Side-chain replacements in a minibinder against a bacterial cytochrome c

The target is a cytochrome c from the Alcanivoracaceae, and the sequence used here may be one domain of the full protein: MKKVSLLIPVLAAGLLSACGKGPNEAAEYRESVFKATAWHFGTLGAMAKGEQPFDQAVFEEKAGIVADLSRLPWEGFTDAGSADGSHAKPAIWENRADFEGKAQDFQDAAAELAEMAGGADQQALFAQVGKVGETCRACHTEYRER

The site is a largely helical surface with adjoining loops, presenting both hydrophobic and charged side chains. The starting design is a helical minibinder of 89 residues: SEEELDRRARFLRENGTVDVFVKFKVNDVWEEGDLSDDEADDAYDLVVRAFDENEDFADALEVLIERLRDRGYDALAEIVEDLLRHLRR

This is the structural model for those sequences.
Amino acid sequence: MKKVSLLIPVLAAGLLSACGKGPNEAAEYRESVFKATAWHFGTLGAMAKGEQPFDQAVFEEKAGIVADLSRLPWEGFTDAGSADGSHAKPAIWENRADFEGKAQDFQDAAAELAEMAGGADQQALFAQVGKVGETCRACHTEYRER
Amino acid sequence: SEEELDRRARFLRENGTVDVFVKFKVNDVWEEGDLSDDEADDAYDLVVRAFDENEDFADALEVLIERLRDRGYDALAEIVEDLLRHLRR
């Protein structure tokens, strides 16, 4: 009785992949953190824009989450090779000091929002949401592709 | 809906966040691909300057609409025109 040997062509299929340059772990990490940040900040923005009702407890929770997340993505910006296949522009590594300054501005604005969230009036909270948005914009325009 | 836009305009006026809304809309239009990176920077500067130059939000929006149209930023200009129309009701 001859033994049927199933040749596994799966290994050969890897050579046909056009995605030999898949995203690296560092890029995947920072993009996941930014997506989580955008999800929670989106709720704050919706309240500030009047797209959903203001809810004090939700606002405090989301402001705290955004502040915590704001500190996390930066270790994912390792070297310029990590930009390959991601939304990050190579300009980050050409202008690293400016990039890190903008990253710090975002962290500071998010921390201030979280500190204010329990006690400041609604107009002041929404103005600070606008400020956080400004810091996001300042970085995105120069360092992020859509 | 017109009713939803009207309610939002009243909210933004009452909370003093007309400028915050317009600033966020620059990002939204950029994310949708209707502004390039350089156009979004320019549009954002136009928004900031309009509100810096004019304490009255309606005056700021009128100036902004004209400047956006002059630059060809029509998607954003339309959003701002709709907002102004509802703020004046």
């Amino acid at each position: 009785m001859k033994k049927v040997s199933l040749l596994i062509p799966v290994l050969a299929a890897g050579l046909l992949s056009a995605c030999g340059k898949g995203p690296n772990e560092a890029a995947e990490y920072r993009e996941s953190v930014f997506k989580a940040t955008a999800w929670h900040f989106g709720t704050l923005g919706a309240m500030a824009k009047g797209e959903q009702p203001f809810d004090q407890a939700v606002f405090e929770e989301k402001a705290g989450i955004v502040a915590d997340l704001s500190r996390l993505p930066w270790e994912g910006f390792t070297d310029a090779g990590s930009a390959d296949g991601s939304h990050a522009k190579p300009a980050i590594w050409e202008n690293r000091a400016d990039f890190e300054g903008k990253a710090q501005d975002f962290q500071d604005a998010a921390a201030e929002l979280a500190e204010m969230a329990g006690g400041a009036d609604q107009q002041a909270l929404f103005a600070q949401v606008g400020k956080v948005g400004e810091t996001c914009r300042a970085c995105h325009t120069e360092y992020r592709e859509r | 809906s017109e009713e939803e836009l009207d309610r939002r305009a009243r909210f933004l006026r009452e909370n003093g966040t007309v400028d915050v809304f317009v600033k966020f809309k620059v990002n939204d239009v950029w994310e949708e691909g209707d502004l390039s990176d350089d156009e979004a920077d320019d549009a954002y500067d136009l928004v900031v300057r309009a509100f810096d130059e004019n304490e009255d939000f309606a005056d700021a929006l009128e100036v902004l609409i004209e400047r956006l149209r002059d630059r060809g930023y029509d998607a954003l200009a339309e959003i701002v025109e709709d907002l102004l129309r509802h703020l004046r009701r």

All structures and effects on binding described here come from computational prediction, so they are plausible estimates and not measurements. Each variant is built on, and compared with, the best design so far, called the template. Replacements always refer to the binder.

T17Y, when compared with the template, produces much looser predicted binding. In the starting design, T17 sits in the binder's second helix and rests against target F126. With tyrosine there, the binder can no longer be placed on the target with confidence. A likely reason is that a large aromatic ring does not fit where the small threonine lies.

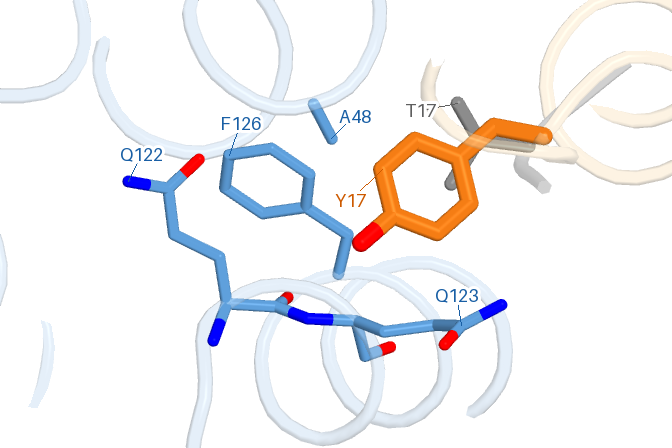
T17Y is shown with target A48, Q122, Q123 and F126, with the old side chain in gray, the new one in orange and target residues in blue. Each close-up shows one of several predicted models, with close polar atoms joined by dashes; a bond that most other predictions lack is treated as absent in the text.

If G33M/D41E is applied to the binder, binding is expected to fall sharply. G33 is a loop residue that grazes target R146, while D41, in the third helix, lies against target T141 and hydrogen-bonds to it. The variant has no reliable bound structure. Methionine may restrict the loop, and the longer glutamate may misplace the hydrogen bond, but this variant cannot separate the two effects.

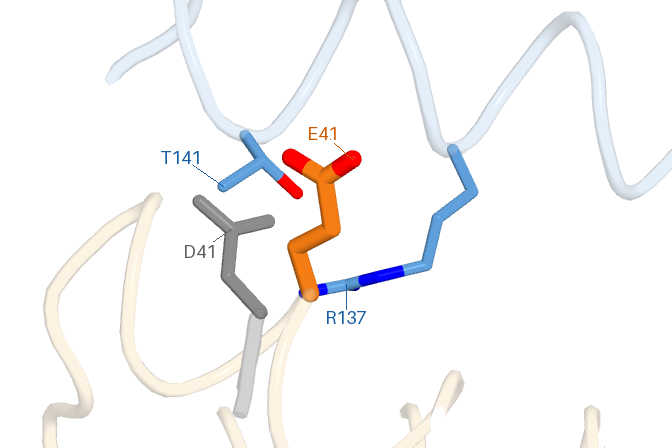
D41E is shown with target R137 and T141, with the variant overlaid on the template's pose.

It would seem that F21M/E31K leaves predicted affinity far lower. Both positions belong to the second helix, where F21 leans on target K49 and E31 forms a salt bridge with target R144. No convincing complex emerges after the change. The loss of a flat ring beside the lysine's hydrocarbon chain could be responsible, as could a positive charge facing the arginine.

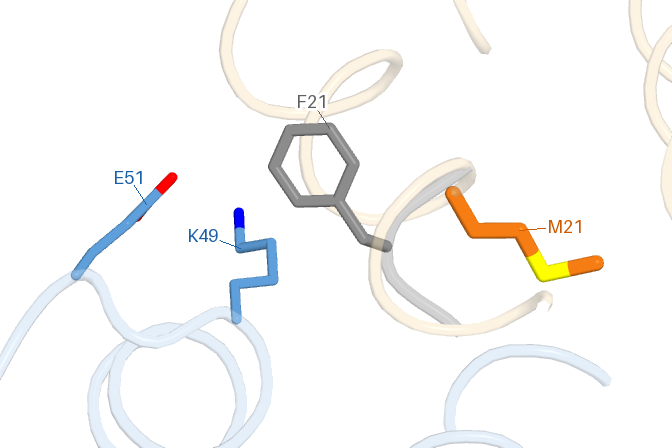
F21M is shown with target K49 and E51, with the variant overlaid on the template's pose.

The D28E variant's affinity is estimated to be close to that of the template. D28, in the second helix, forms a salt bridge with target K49. Glutamate keeps this bridge but also brings its negative charge near target E51. Elsewhere, binder W30 and D37 gain contact with target T141, while binder K23 loses its bridge to target E134. These changes may offset one another, and the starting design remains the template.

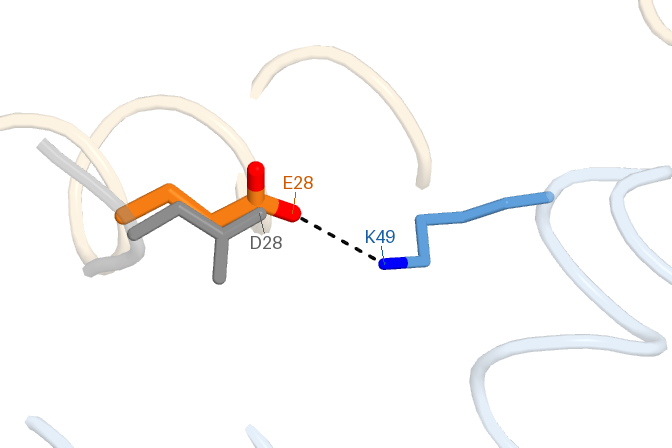
D28E is shown with target K49.

R8I, set against the template, produces tighter predicted binding. R8, in the first helix, lies against target E51, whereas isoleucine only brushes target K49, G50 and E51. Binder K25 now forms a salt bridge with target E51, although it also approaches the like charge of target K49, and binder T17 loses contact with target F126. Removing the long arginine may free the target glutamate to pair with the lysine. R8I is carried forward into the template.

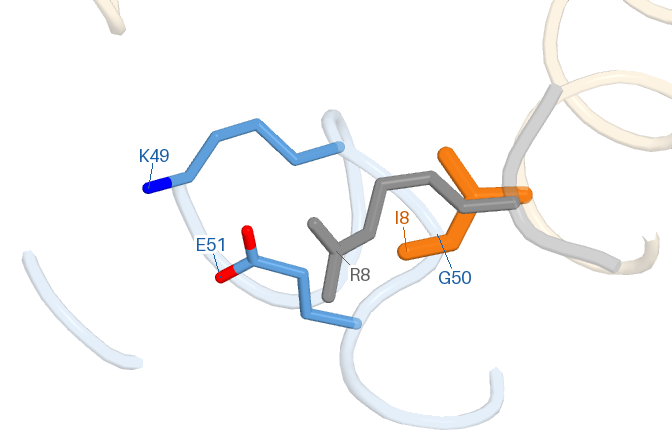
R8I is shown with target K49, G50 and E51.

If Y44K is applied, modelled binding drops steeply. Y44, in the third helix, rests on target R137. Lysine keeps contact with that arginine and adds a salt bridge to target E134, but binder K25 loses its bridge to target E51 and binder L35 its backbone hydrogen bond to target R146. The new charge pair apparently cannot make up for these losses or for the removal of a ring beside the arginine.

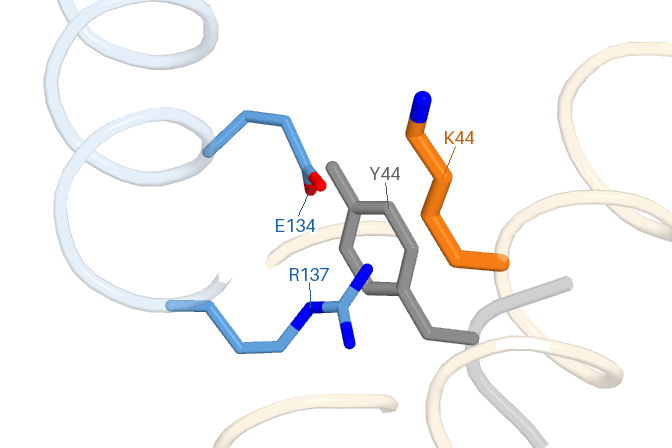
Y44K is shown with target E134 and R137.

I8H appears to leave computed affinity much lower. Where isoleucine hardly engages the target, histidine hydrogen-bonds to the backbone of target K49 and presses on target G50. Binder T17 and E31 gain contacts too, but binder F11 parts from target A48, and the bridge between binder K25 and target E51 disappears. Closer contact at position 8 may therefore disturb a more favorable arrangement nearby.

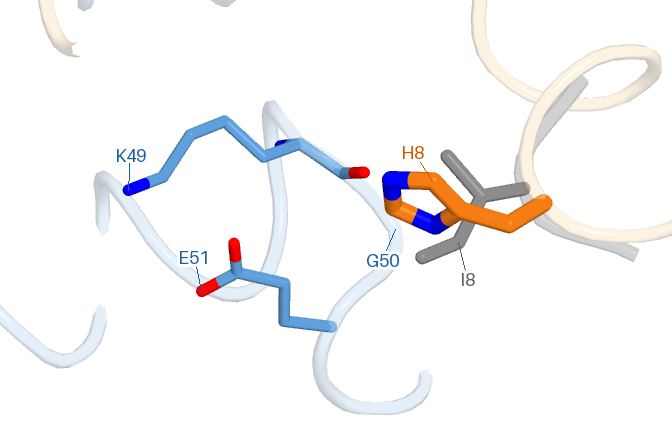
I8H is shown with target K49, G50 and E51.

The G33A variant's affinity is estimated to be far below that of the template. The loop glycine makes only glancing contact with target R146, yet adding a methyl group leaves the binder without a well-defined placement. So slight a contact does not explain the result. Glycine may allow a backbone conformation or a close approach that other residues cannot, which suggests that G33M alone could have accounted for the earlier decline with G33M/D41E.

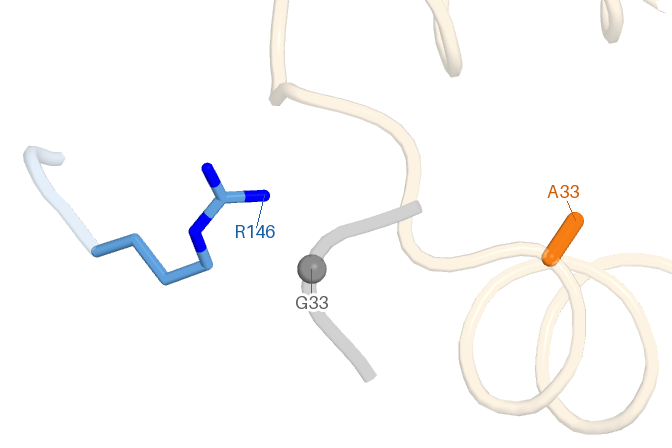
G33A is shown with target R146, with the variant overlaid on the template's pose.

D37Y/A40E, relative to the template, gives much looser predicted binding. In the template's third helix, D37 lies at the fringe of target K89, R137, R144 and R146, and A40 makes a backbone hydrogen bond with target R137. The variant's position on the target is uncertain. Both replacements add bulk, and one removes an acid from a basic neighborhood, so either crowding or altered charge could be the cause.

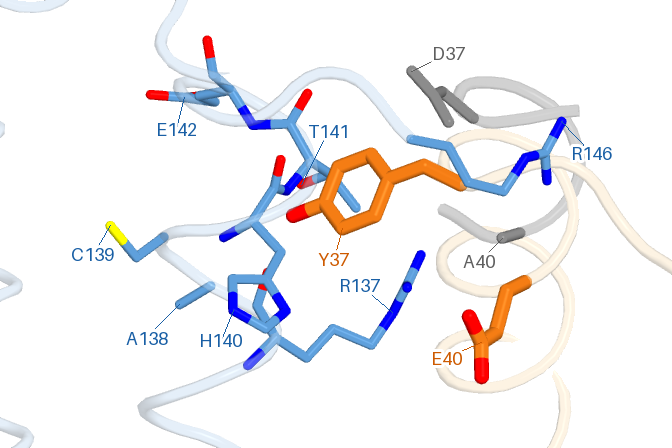
D37Y/A40E is shown with target R137, A138, C139, H140, T141, E142 and R146, with the variant overlaid on the template's pose.

If F24K/W30D is introduced, binding is expected to weaken greatly. F24, in the second helix, nestles among target F41, G45, K49 and V129. Further along, W30 lies against target R144 and R146 and makes a backbone hydrogen bond with the latter. With both rings exchanged for charged groups, no dependable complex is obtained. Lysine is presumably costly in a mostly nonpolar patch, and aspartate offers little packing surface, but their shares of the loss are unknown.

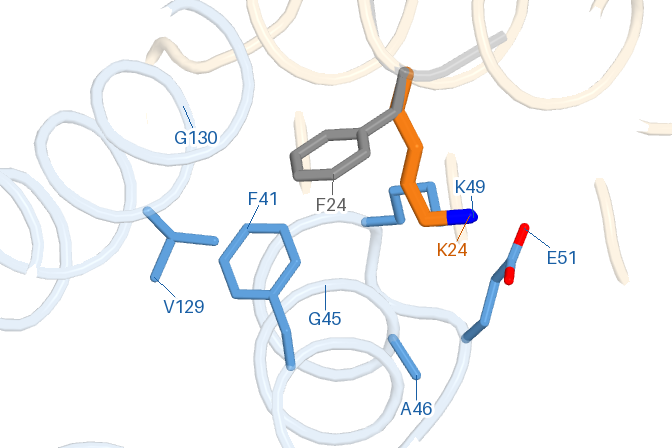
F24K is shown with target F41, G45, A46, K49, E51, V129 and G130, with the variant overlaid on the template's pose.

It would seem that F11M/D37A leaves predicted affinity about where it was. F11, in the first helix, touches target A48, K49, G50 and F126, of which methionine keeps only G50. Alanine at position 37 trades a loose association with basic target residues for contact with target T141. Binder T17 and V20 settle onto target F126, perhaps compensating for the missing ring, while binder K23 loses its bridge to target E134. Neither replacement is retained.

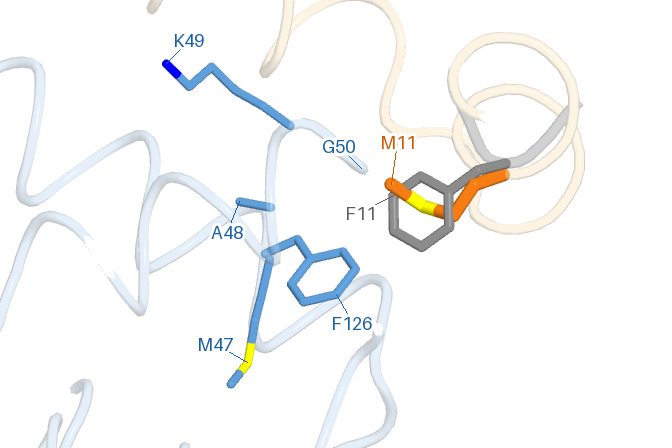
F11M is shown with target M47, A48, K49, G50 and F126.

The F57P/R67E variant's affinity is estimated to be higher than that of the template. Both positions lie in the fourth helix and have no consistent contact with the target before or after, so direct contacts do not explain the gain. Elsewhere, binder T17 meets target F126 and binder W30 reaches target H140 and T141, while binder F11 leaves target A48 and the bridge from binder K23 to target E134 is lost. Proline may subtly reshape the binder, or the more negative net charge may suit a site rich in basic residues. The pair enters the template together.

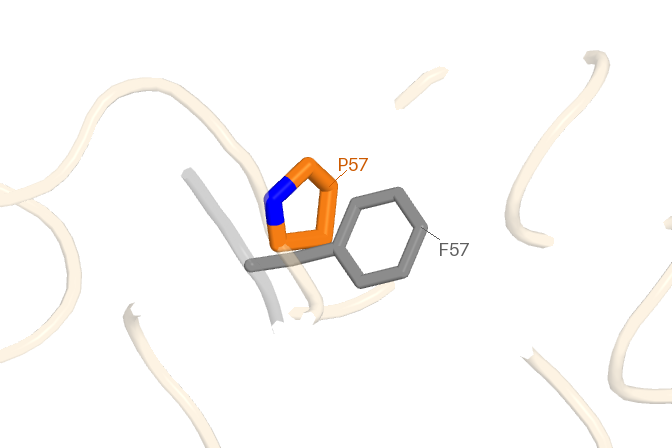
F57P is shown, with no target residue close enough to be drawn.

W30Y, when compared with this template, produces tighter modelled binding. Tryptophan spans target H140, T141, R144 and R146, whereas tyrosine keeps only T141 and R146, along with the backbone hydrogen bond to R146. At the other end of the second helix, binder G16 gains a backbone hydrogen bond with target Q123, binder T17 touches the same residue, and binder V20 meets target F126, although binder L12 leaves target K49. The smaller ring may let the helix seat better along its length. W30Y is carried forward.

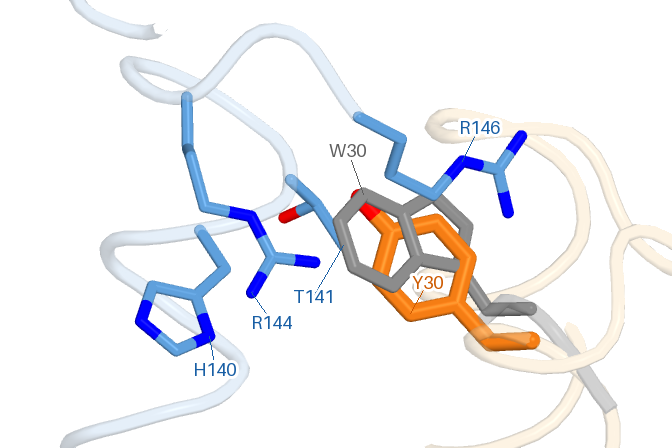
W30Y is shown with target H140, T141, R144 and R146.

If I8W/D37Y is applied, predicted binding goes down sharply. Tryptophan, like histidine before it, hydrogen-bonds to the backbone of target K49 and lies against target G50. Tyrosine gives up the salt bridge that D37 makes with target K89 in this template, and hydrogen-bonds to the backbone of target R144, E145 and R146. Meanwhile, binder G16, T17 and V20 lose the contacts gained with W30Y. One or both large rings may gain local contacts at the expense of the overall fit.

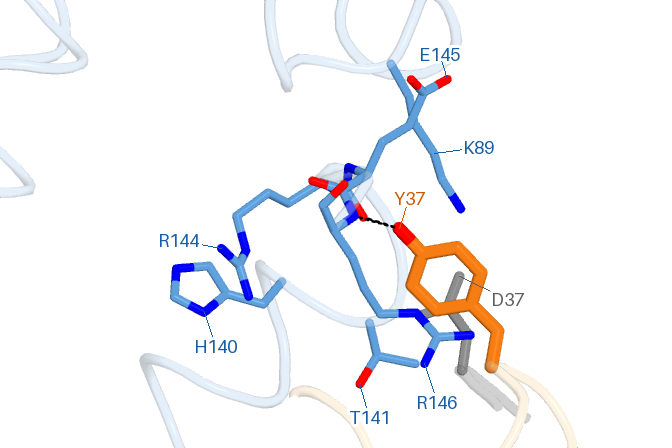
D37Y is shown with target K89, H140, T141, R144, E145 and R146.

Y44K, now made on the template carrying W30Y/F57P/R67E, seems to leave computed affinity far lower. Here tyrosine rests on both target E134 and R137. Lysine again bridges to the glutamate, but its charge sits close to the arginine, and new contacts from binder V20, F24 and N27 do not rescue the variant. The same outcome on two templates suggests that this patch of mixed charge is better served by a neutral ring than by a flexible cation.

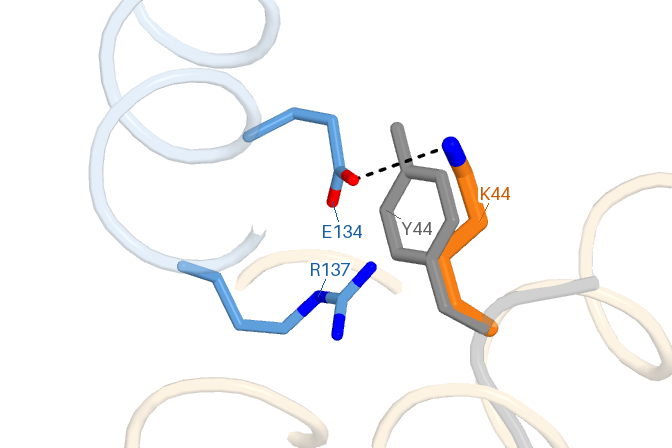
Y44K is shown beside target E134 and R137.

The F24T variant's affinity is estimated to be lower than that of the template. Threonine retains contact with target K49 but no longer reaches target F41, G45 or V129. Because position 24 is changed alone here, the result supports the inference that a large hydrophobic side chain is needed to cover this patch.

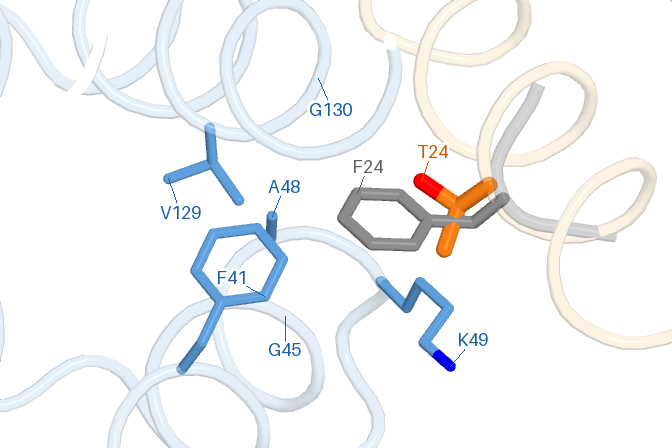
F24T is shown with target F41, G45, A48, K49, V129 and G130.

The best design of the series carries R8I/W30Y/F57P/R67E, has a confidently modelled interface, and is predicted to bind far better than the starting design. Its sequence is: SEEELDRIARFLRENGTVDVFVKFKVNDVYEEGDLSDDEADDAYDLVVRAFDENEDPADALEVLIEELRDRGYDALAEIVEDLLRHLRR

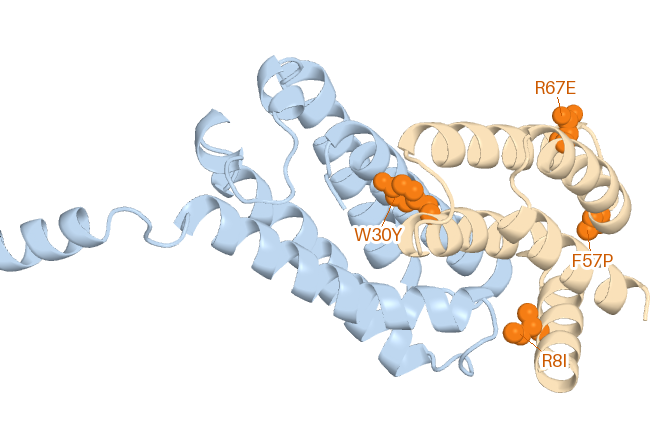
The whole final complex is shown with the target in pale blue, the binder in pale orange and the side chains that differ from the start as orange spheres.

Taken together, the predictions favor a binder whose second helix carries the interface, supported by the first and third. The preferred binder residues are a large hydrophobic F24 against target F41, G45 and V129, a small T17 beside target Q123 and F126, tyrosine over tryptophan at position 30 against target T141 and R146, and an aromatic Y44 over target E134 and R137. Around these, binder D28, E31, D37 and D41 pair with target K49, R144, K89 and R137, respectively, although no variant isolates the value of these charges, and D37A is tolerated alongside F11M. The predictions also favor glycine at loop position 33, an isoleucine that makes only light contact at position 8, and the F57P/R67E pair away from the interface. They disfavor rings at positions 8 and 17, a side chain at 33, a small polar residue at 24 and lysine at 44, even where such a replacement adds a hydrogen bond or salt bridge of its own.